The target is a bacterial DUF2188 domain-containing protein.

Target sequence: MTNSYAPEVQCDHSGKWYGNALRFASESEAQKNVRDLASRWTLVHNTRVVPSEDPPNYRWDDTLGLVRITGGDDKHVAPDHTATL

Starting antibody Fv, numbered sequentially along each chain: VH: DVQLQESGPSLVKPSQTLSLTCSVTGDSITLYFWSWIRKFPGNRLEYMGYVLLNGDTIYNPSLKSRISITRDTSKNQYYLDLNSVTTEDTATYYCANDYSSYWGQGTLVTVSA VL: DIVLTQSPATLSVTPGNSVSLSCRASQSVGRFLHWYQQKSHESPRLLIKYASERASGIPSRFRGRGRGTRFRLSINSVETEDFGMYFCQQTYDNPITFGGGTKLEIK

Predicted starting complex, target first:
Amino acid sequence: MTNSYAPEVQCDHSGKWYGNALRFASESEAQKNVRDLASRWTLVHNTRVVPSEDPPNYRWDDTLGLVRITGGDDKHVAPDHTATL
Amino acid sequence: DVQLQESGPSLVKPSQTLSLTCSVTGDSITLYFWSWIRKFPGNRLEYMGYVLLNGDTIYNPSLKSRISITRDTSKNQYYLDLNSVTTEDTATYYCANDYSSYWGQGTLVTVSA
Amino acid sequence: DIVLTQSPATLSVTPGNSVSLSCRASQSVGRFLHWYQQKSHESPRLLIKYASERASGIPSRFRGRGRGTRFRLSINSVETEDFGMYFCQQTYDNPITFGGGTKLEIK
């Protein structure tokens, strides 16, 4: 079941895609966000938007950019890594 | 308005672990990519590695057995651990994001007996 | 690793004159070649991204060109604030690498 759309990027030629905590209600918003990321982050080789089961947490405003929606959270973000030493 | 600040010891003994903290204000570290770069004496720059948007890491292969980059999203900090250092690891260490010109001021770490 | 070779190592120029700095890659990096400036006692500053796009706030006297293996950074009418180190960086493949730098100094 699709509840949101998530931006993803490739950072090299490995074919691996990487995502973040952002989940947009519409594909159009996610595309705007991932294009903005690619324009700012020099490691971005390719972009895509994928459907997600997670609830939306941000919207894209054409003037303000990223805006957190009321009640949005990032519970789907992986736990922090800690050094083994 | 993103700001980055490196902190940690300025002197580390050989064979020890070099541990640095990057404190980030202005944006959540979960939204962007964050990296460690170092500058050796003689102006050579080396990209050490970065933490990805999902928390996974990509390391320079020359450091892969010794390097660990981690984060603490509740403190909005990310960390560098470099194991088994030698005098050749003496450098100025920078934390940075790839969002145009957001580098920390840099911190010199000297590895000496 | 992709090796970036910058030339010349040092470039002496009188303010008001124009210069061109070279960066050559050991293999094609497409447009994934970026330029940084670092002045004494400062952190590096991104000047040009993706070979030719000026970063935010960078004056128009800085221009980049190139694709593949050969890249140049031009500075028209050098100002006294432009002196310092210039590095190219590729983000085409891991590991990300930098050139050895060109020092721009007053003649």

All structures and changes in binding described here are computed predictions, not measurements.

The first candidate, VL F32W in CDR-L1, is predicted to bind about as well as the starting design. The indole rests on target H45, as the phenyl ring did, and adds a hydrogen bond to the backbone of target V44. That brings no evident gain, so the start remains the working design.

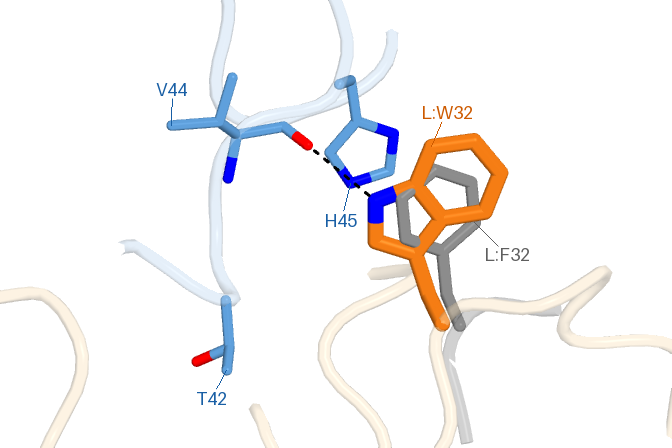
VL F32W beside target T42, V44 and H45, with the old side chain gray, the new one orange and target residues blue. Throughout, dashed lines are the polar contacts of just the one model drawn; the discussion ignores those that don't recur across predictions.

Combining VH F33A, L53F and N54D with VL Y92N leaves predicted binding essentially unchanged. In CDR-H2, VH F53 extends the leucine's contact with target G19 and N20 to V9, Y18 and W41, and VH D54 settles against Y18. Meanwhile, VH A33 gives up nearly all the packing on target V9, C11 and W41, and VL N92 keeps only the backbone hydrogen bond to target H13. Gains and losses may cancel, and the set is dropped.

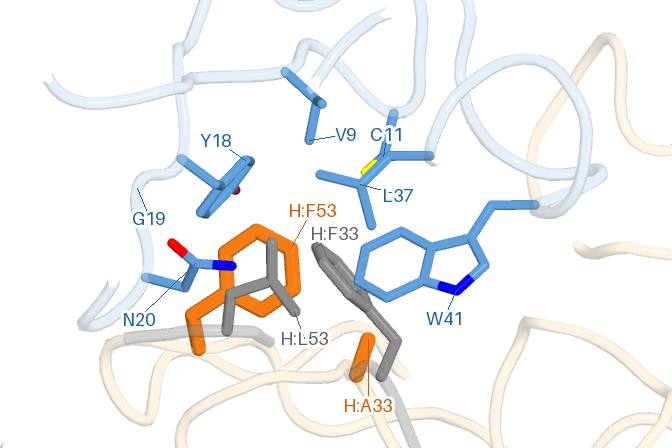
VH L53F and F33A with target V9, C11, Y18, G19, N20 and W41.

With VH L53F, VL G30D and VL K49S, the next candidate is predicted to bind better. VH F53 again spreads across target V9, Y18, G19, N20 and W41, this time with VH F33 still present. VL 30 makes no steady contact as either residue, and the framework serine at VL 49 loses the lysine's hydrogen bond to the target S39 backbone. The broader aromatic packing is the likeliest explanation, though it is not isolated. All three mutations enter the working design.

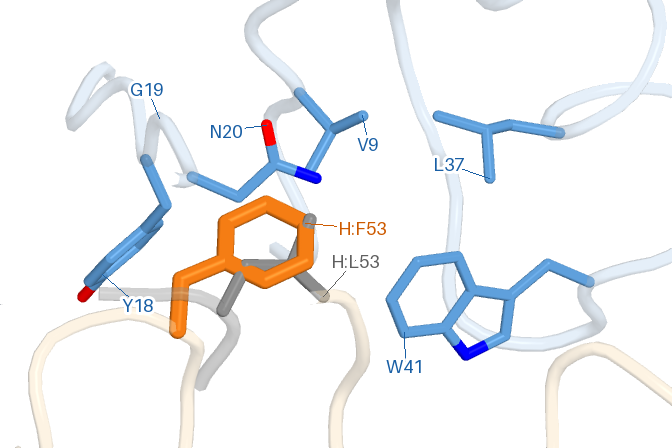
VH L53F among target V9, Y18, G19, N20 and W41.

VH G55A and D56R with VL Y50H make no appreciable difference to predicted binding. The CDR-H2 pair loses a salt bridge to target K16 and backbone hydrogen bonds to target H81. VL H50 keeps the tyrosine's contacts with target T42 and the V44 backbone, but lets go of W41. The lost contacts appear dispensable, or are offset elsewhere, and the working design stays.

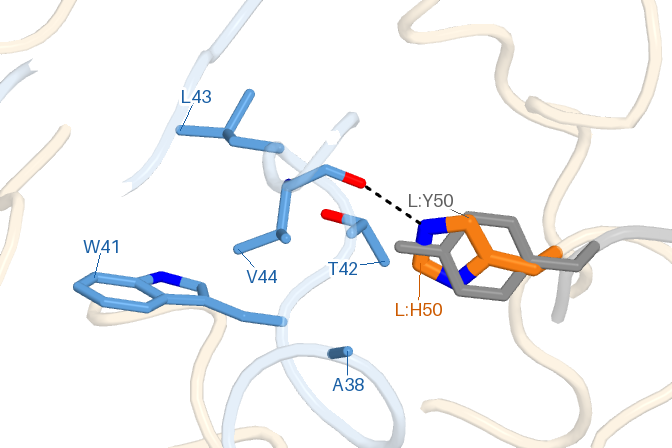
VL Y50H near target A38, W41, T42 and V44.

A candidate carrying VH L31S, Y50N and L52Y is predicted to bind worse. VH S31 loses the leucine's packing on target L22 and its backbone hydrogen bond to N20, while VH N50 scarcely reaches the target C11 and L43 patch that tyrosine covered. VH Y52 adds contacts with target G19 and W41, but the pose shifts and VH F53 comes off V9 and Y18. Lost hydrophobic cover or crowding by the new ring could be responsible, and none of the three is kept.

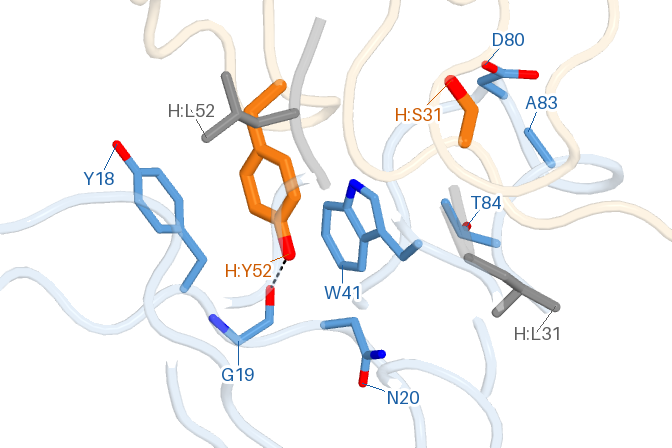
VH L52Y and L31S with target Y18, G19, N20 and W41.

Predicted binding is far worse for VH F33H and Y99I with VL F32L. No reliable pose emerges, so only the old contacts can guide us. VH F33 lay on target C11, W41 and L43, and VL F32 on H45. VH Y99, in CDR-H3, packed along target D36, L37, R40 and W41 and hydrogen-bonded to D36 and R40. Replacing all three rings with smaller or more polar groups probably removes too much support, and the candidate is discarded.

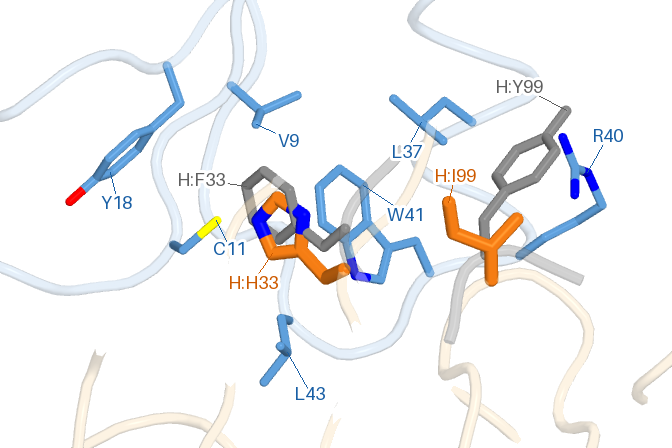
VH Y99I and F33H with target C11, L37, R40, W41 and L43.

On its own, VH S100Y is predicted to bind much like the working design. Serine and tyrosine both just graze target R40, so the ring seems to find little to pack against. It is not adopted here.

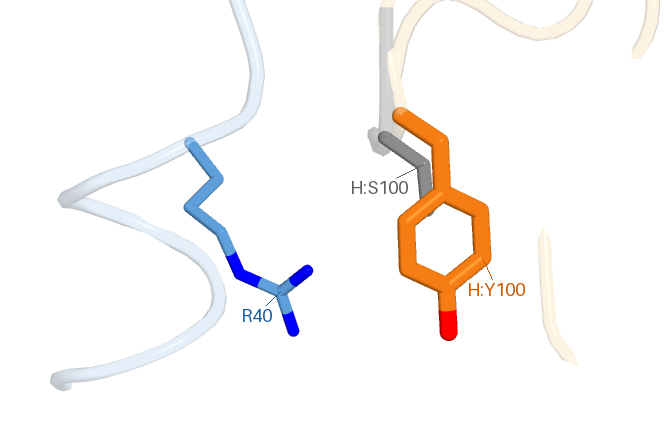
VH S100Y next to target R40.

VH Y99E and S100T together with VL S49D also leave the prediction level. VH E99 retains packing on target W41 but loses the tyrosine's other contacts, VH T100 has no steady partner, and VL D49 only brushes target S39, R40 and T42. The added negative charges near R40 might compensate, although no salt bridge appears. Tyrosine is evidently not obligatory at VH 99, but it stays in the working design.

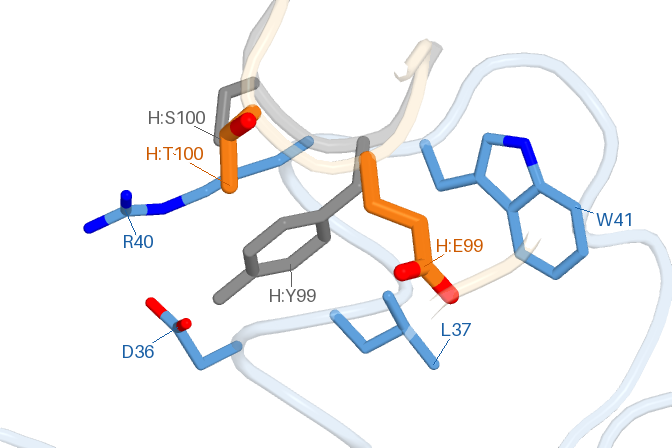
VH Y99E and S100T near target D36, L37, R40 and W41.

The candidate with VH F53M, D56W and Y99F plus VL T91Y is predicted to bind far worse, and cannot be placed with confidence. It removes the ring at VH 53, the VH D56 salt bridge to target K16 and the hydroxyl of VH Y99. It also puts a bulky ring in CDR-L3, where VL T91 fitted against target T42 and L43 and hydrogen-bonded to T42 and H45. Crowding there is plausible, but the mutations cannot be disentangled and all are dropped.

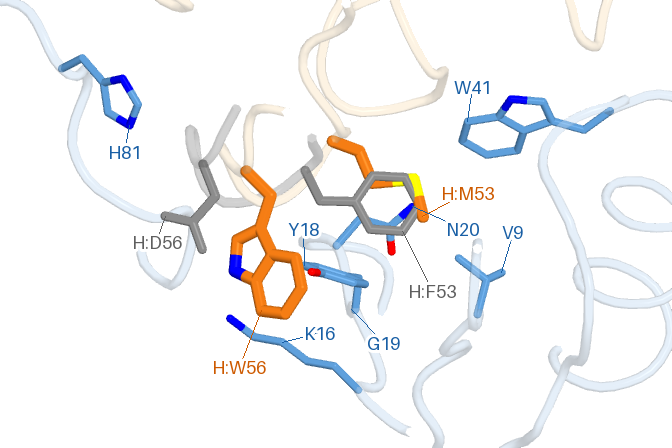
VH F53M and D56W, laid onto the working design's pose, with target V9, K16, Y18, W41 and H81.

For VH Y99W with VL H34S, D93L and I96V, the prediction is worse binding. VH W99 still lies on target R40 and W41, but loses D36, L37 and the tyrosine's hydrogen bonds. VL S34 gives up the histidine's packing and hydrogen bond at target T42, VL V96 falls almost out of reach of L43, and VL 93 stays marginal to H13. Since VH Y99E shed similar contacts without a net penalty, I suspect the thinner packing around target T42 and L43. The working design is unchanged.

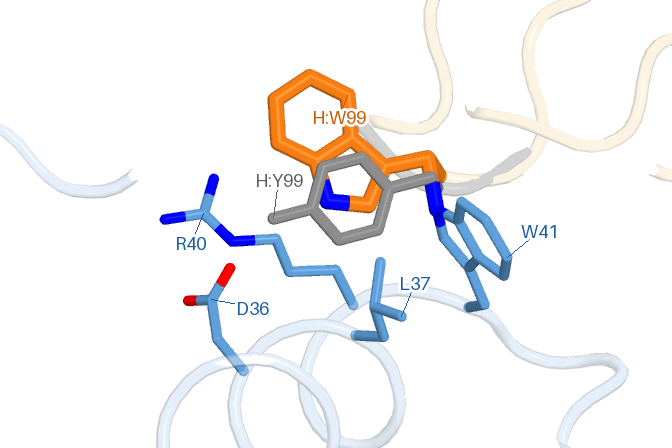
VH Y99W against target D36, L37, R40 and W41.

VH L31I and F33L with VL Y92W are predicted to bind neither better nor worse. VH I31 preserves the contacts with target N20 and L22 and adds Y58, while VH L33 holds W41 and L43 but loses C11. VL W92 meets target H13 just as tyrosine did. These positions seem to accept other hydrophobic side chains, but nothing is carried forward.

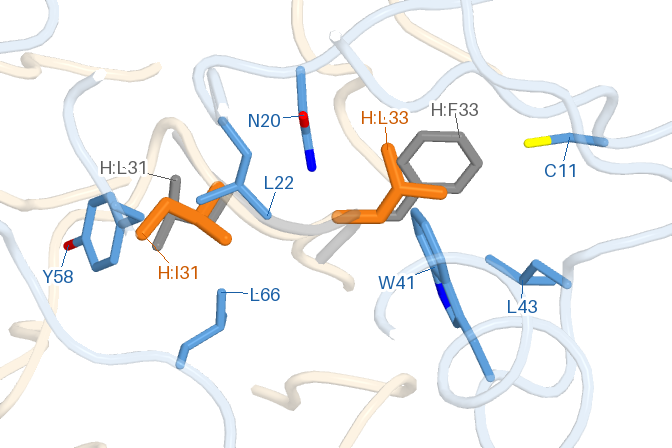
VH L31I and F33L with target C11, N20, L22, W41, L43 and Y58.

With VH Y32F, L52R and D98N and VL F32L, predicted binding is far worse and no dependable pose is found. The original residues packed on target W41, Y18, L43 and H45, respectively. Arginine brings a charge to a hydrophobic contact, and asparagine removes one from CDR-H3. VL F32L has now appeared twice without a reliable pose, which makes it suspect, though it is never tested alone. The set is rejected.

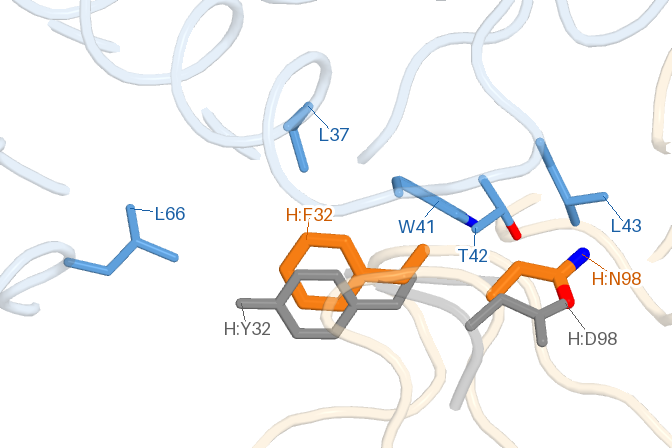
VH D98N and Y32F, laid onto the working design's pose, with target L37, W41, T42 and L43.

The single mutation VL T91N is predicted to bind worse. Asparagine keeps the hydrogen bonds to target T42 and H45 and still touches L43, but it no longer packs on T42, and nearby VL I96 comes off L43. A new hydrogen bond from VH D98 to target T42 does not make up for it. Threonine's compact, branched shape seems to matter beyond its hydrogen bonding, and it is retained.

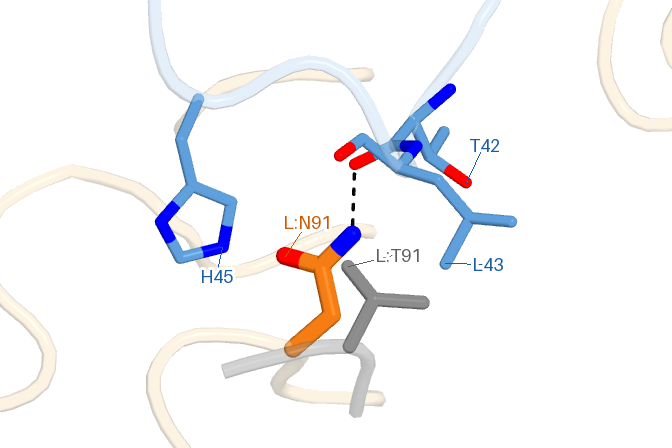
VL T91N with target T42, L43 and H45.

Bringing together VH T57A and S100Y with VL S49K and N94R gives a candidate predicted to bind far better. VL N94 had no steady partner, whereas R94 reaches from CDR-L3 to form a salt bridge with target D12 and a hydrogen bond with Y18. VL K49 restores the original hydrogen bond to the target S39 backbone. VH A57 loses only a faint touch on target H81, and VH Y100, neutral by itself earlier, still only grazes R40. The two basic residues are the likeliest contributors, though neither is isolated. All four mutations join the working design.

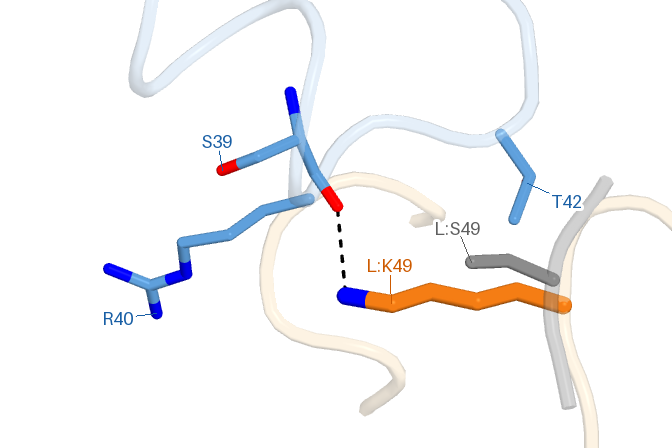
VL S49K beside target S39, R40 and T42.

VL Y50F alone is predicted to bind better. The CDR-L2 ring stays on target T42, while the hydrogen bonds to the backbone of target A38 and W41 disappear. The contacts do not explain the gain, though perhaps those bonds failed to repay the cost of stripping water from the hydroxyl. The mutation is kept.

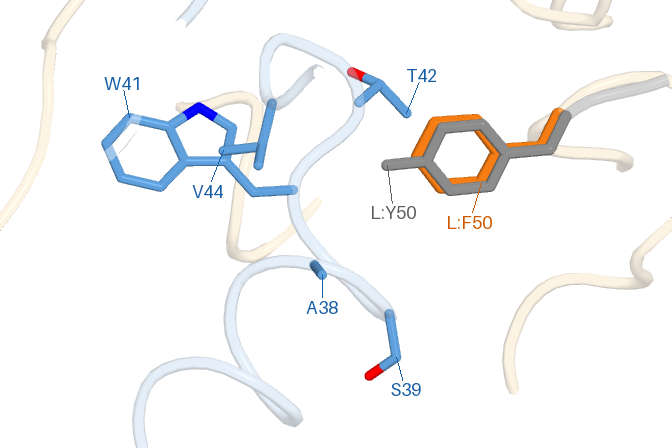
VL Y50F with target A38, W41 and T42.

This is the best design of the run, predicted to bind far better than the start. It carries VH L53F, T57A and S100Y and VL G30D, Y50F and N94R, with lysine back at VL 49.

Final design: VH: DVQLQESGPSLVKPSQTLSLTCSVTGDSITLYFWSWIRKFPGNRLEYMGYVLFNGDAIYNPSLKSRISITRDTSKNQYYLDLNSVTTEDTATYYCANDYYSYWGQGTLVTVSA VL: DIVLTQSPATLSVTPGNSVSLSCRASQSVDRFLHWYQQKSHESPRLLIKFASERASGIPSRFRGRGRGTRFRLSINSVETEDFGMYFCQQTYDRPITFGGGTKLEIK

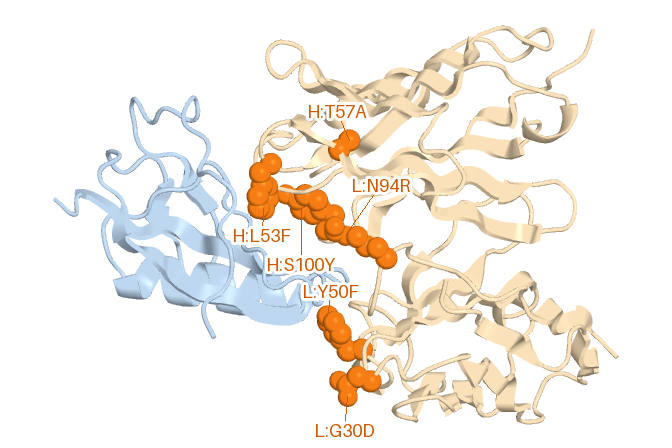
The final complex, with the target pale blue, the binder pale orange and side chains that differ from the start as orange spheres.

The predictions favor hydrophobic cover over the target's Y18 to N20 loop and its W41 to H45 stretch. VH F53 spans target V9, Y18 and W41, supported by VH Y32, F33 and L52, with leucine or isoleucine at VH 31 against target L22. Around target T42 and L43, they favor a compact threonine at VL 91, phenylalanine over tyrosine at VL 50 and, less certainly, the full reach of VL H34 and I96. An aromatic ring at VL 32 suits target H45.

The favored polar partners, supported only in combination, are arginine at VL 94 for target D12 and Y18 and lysine at VL 49 for the S39 backbone. VH Y99 fits the target helix from D36 to R40, although glutamate is tolerated in one combination. The predictions argue against changing VL T91, shortening the side chains around target T42 and L43, or removing several interface rings at once. Nor do they reward hydrogen bonds for their own sake: adding one at VL 32 changes little, and giving them up at VL 50 improves predicted binding.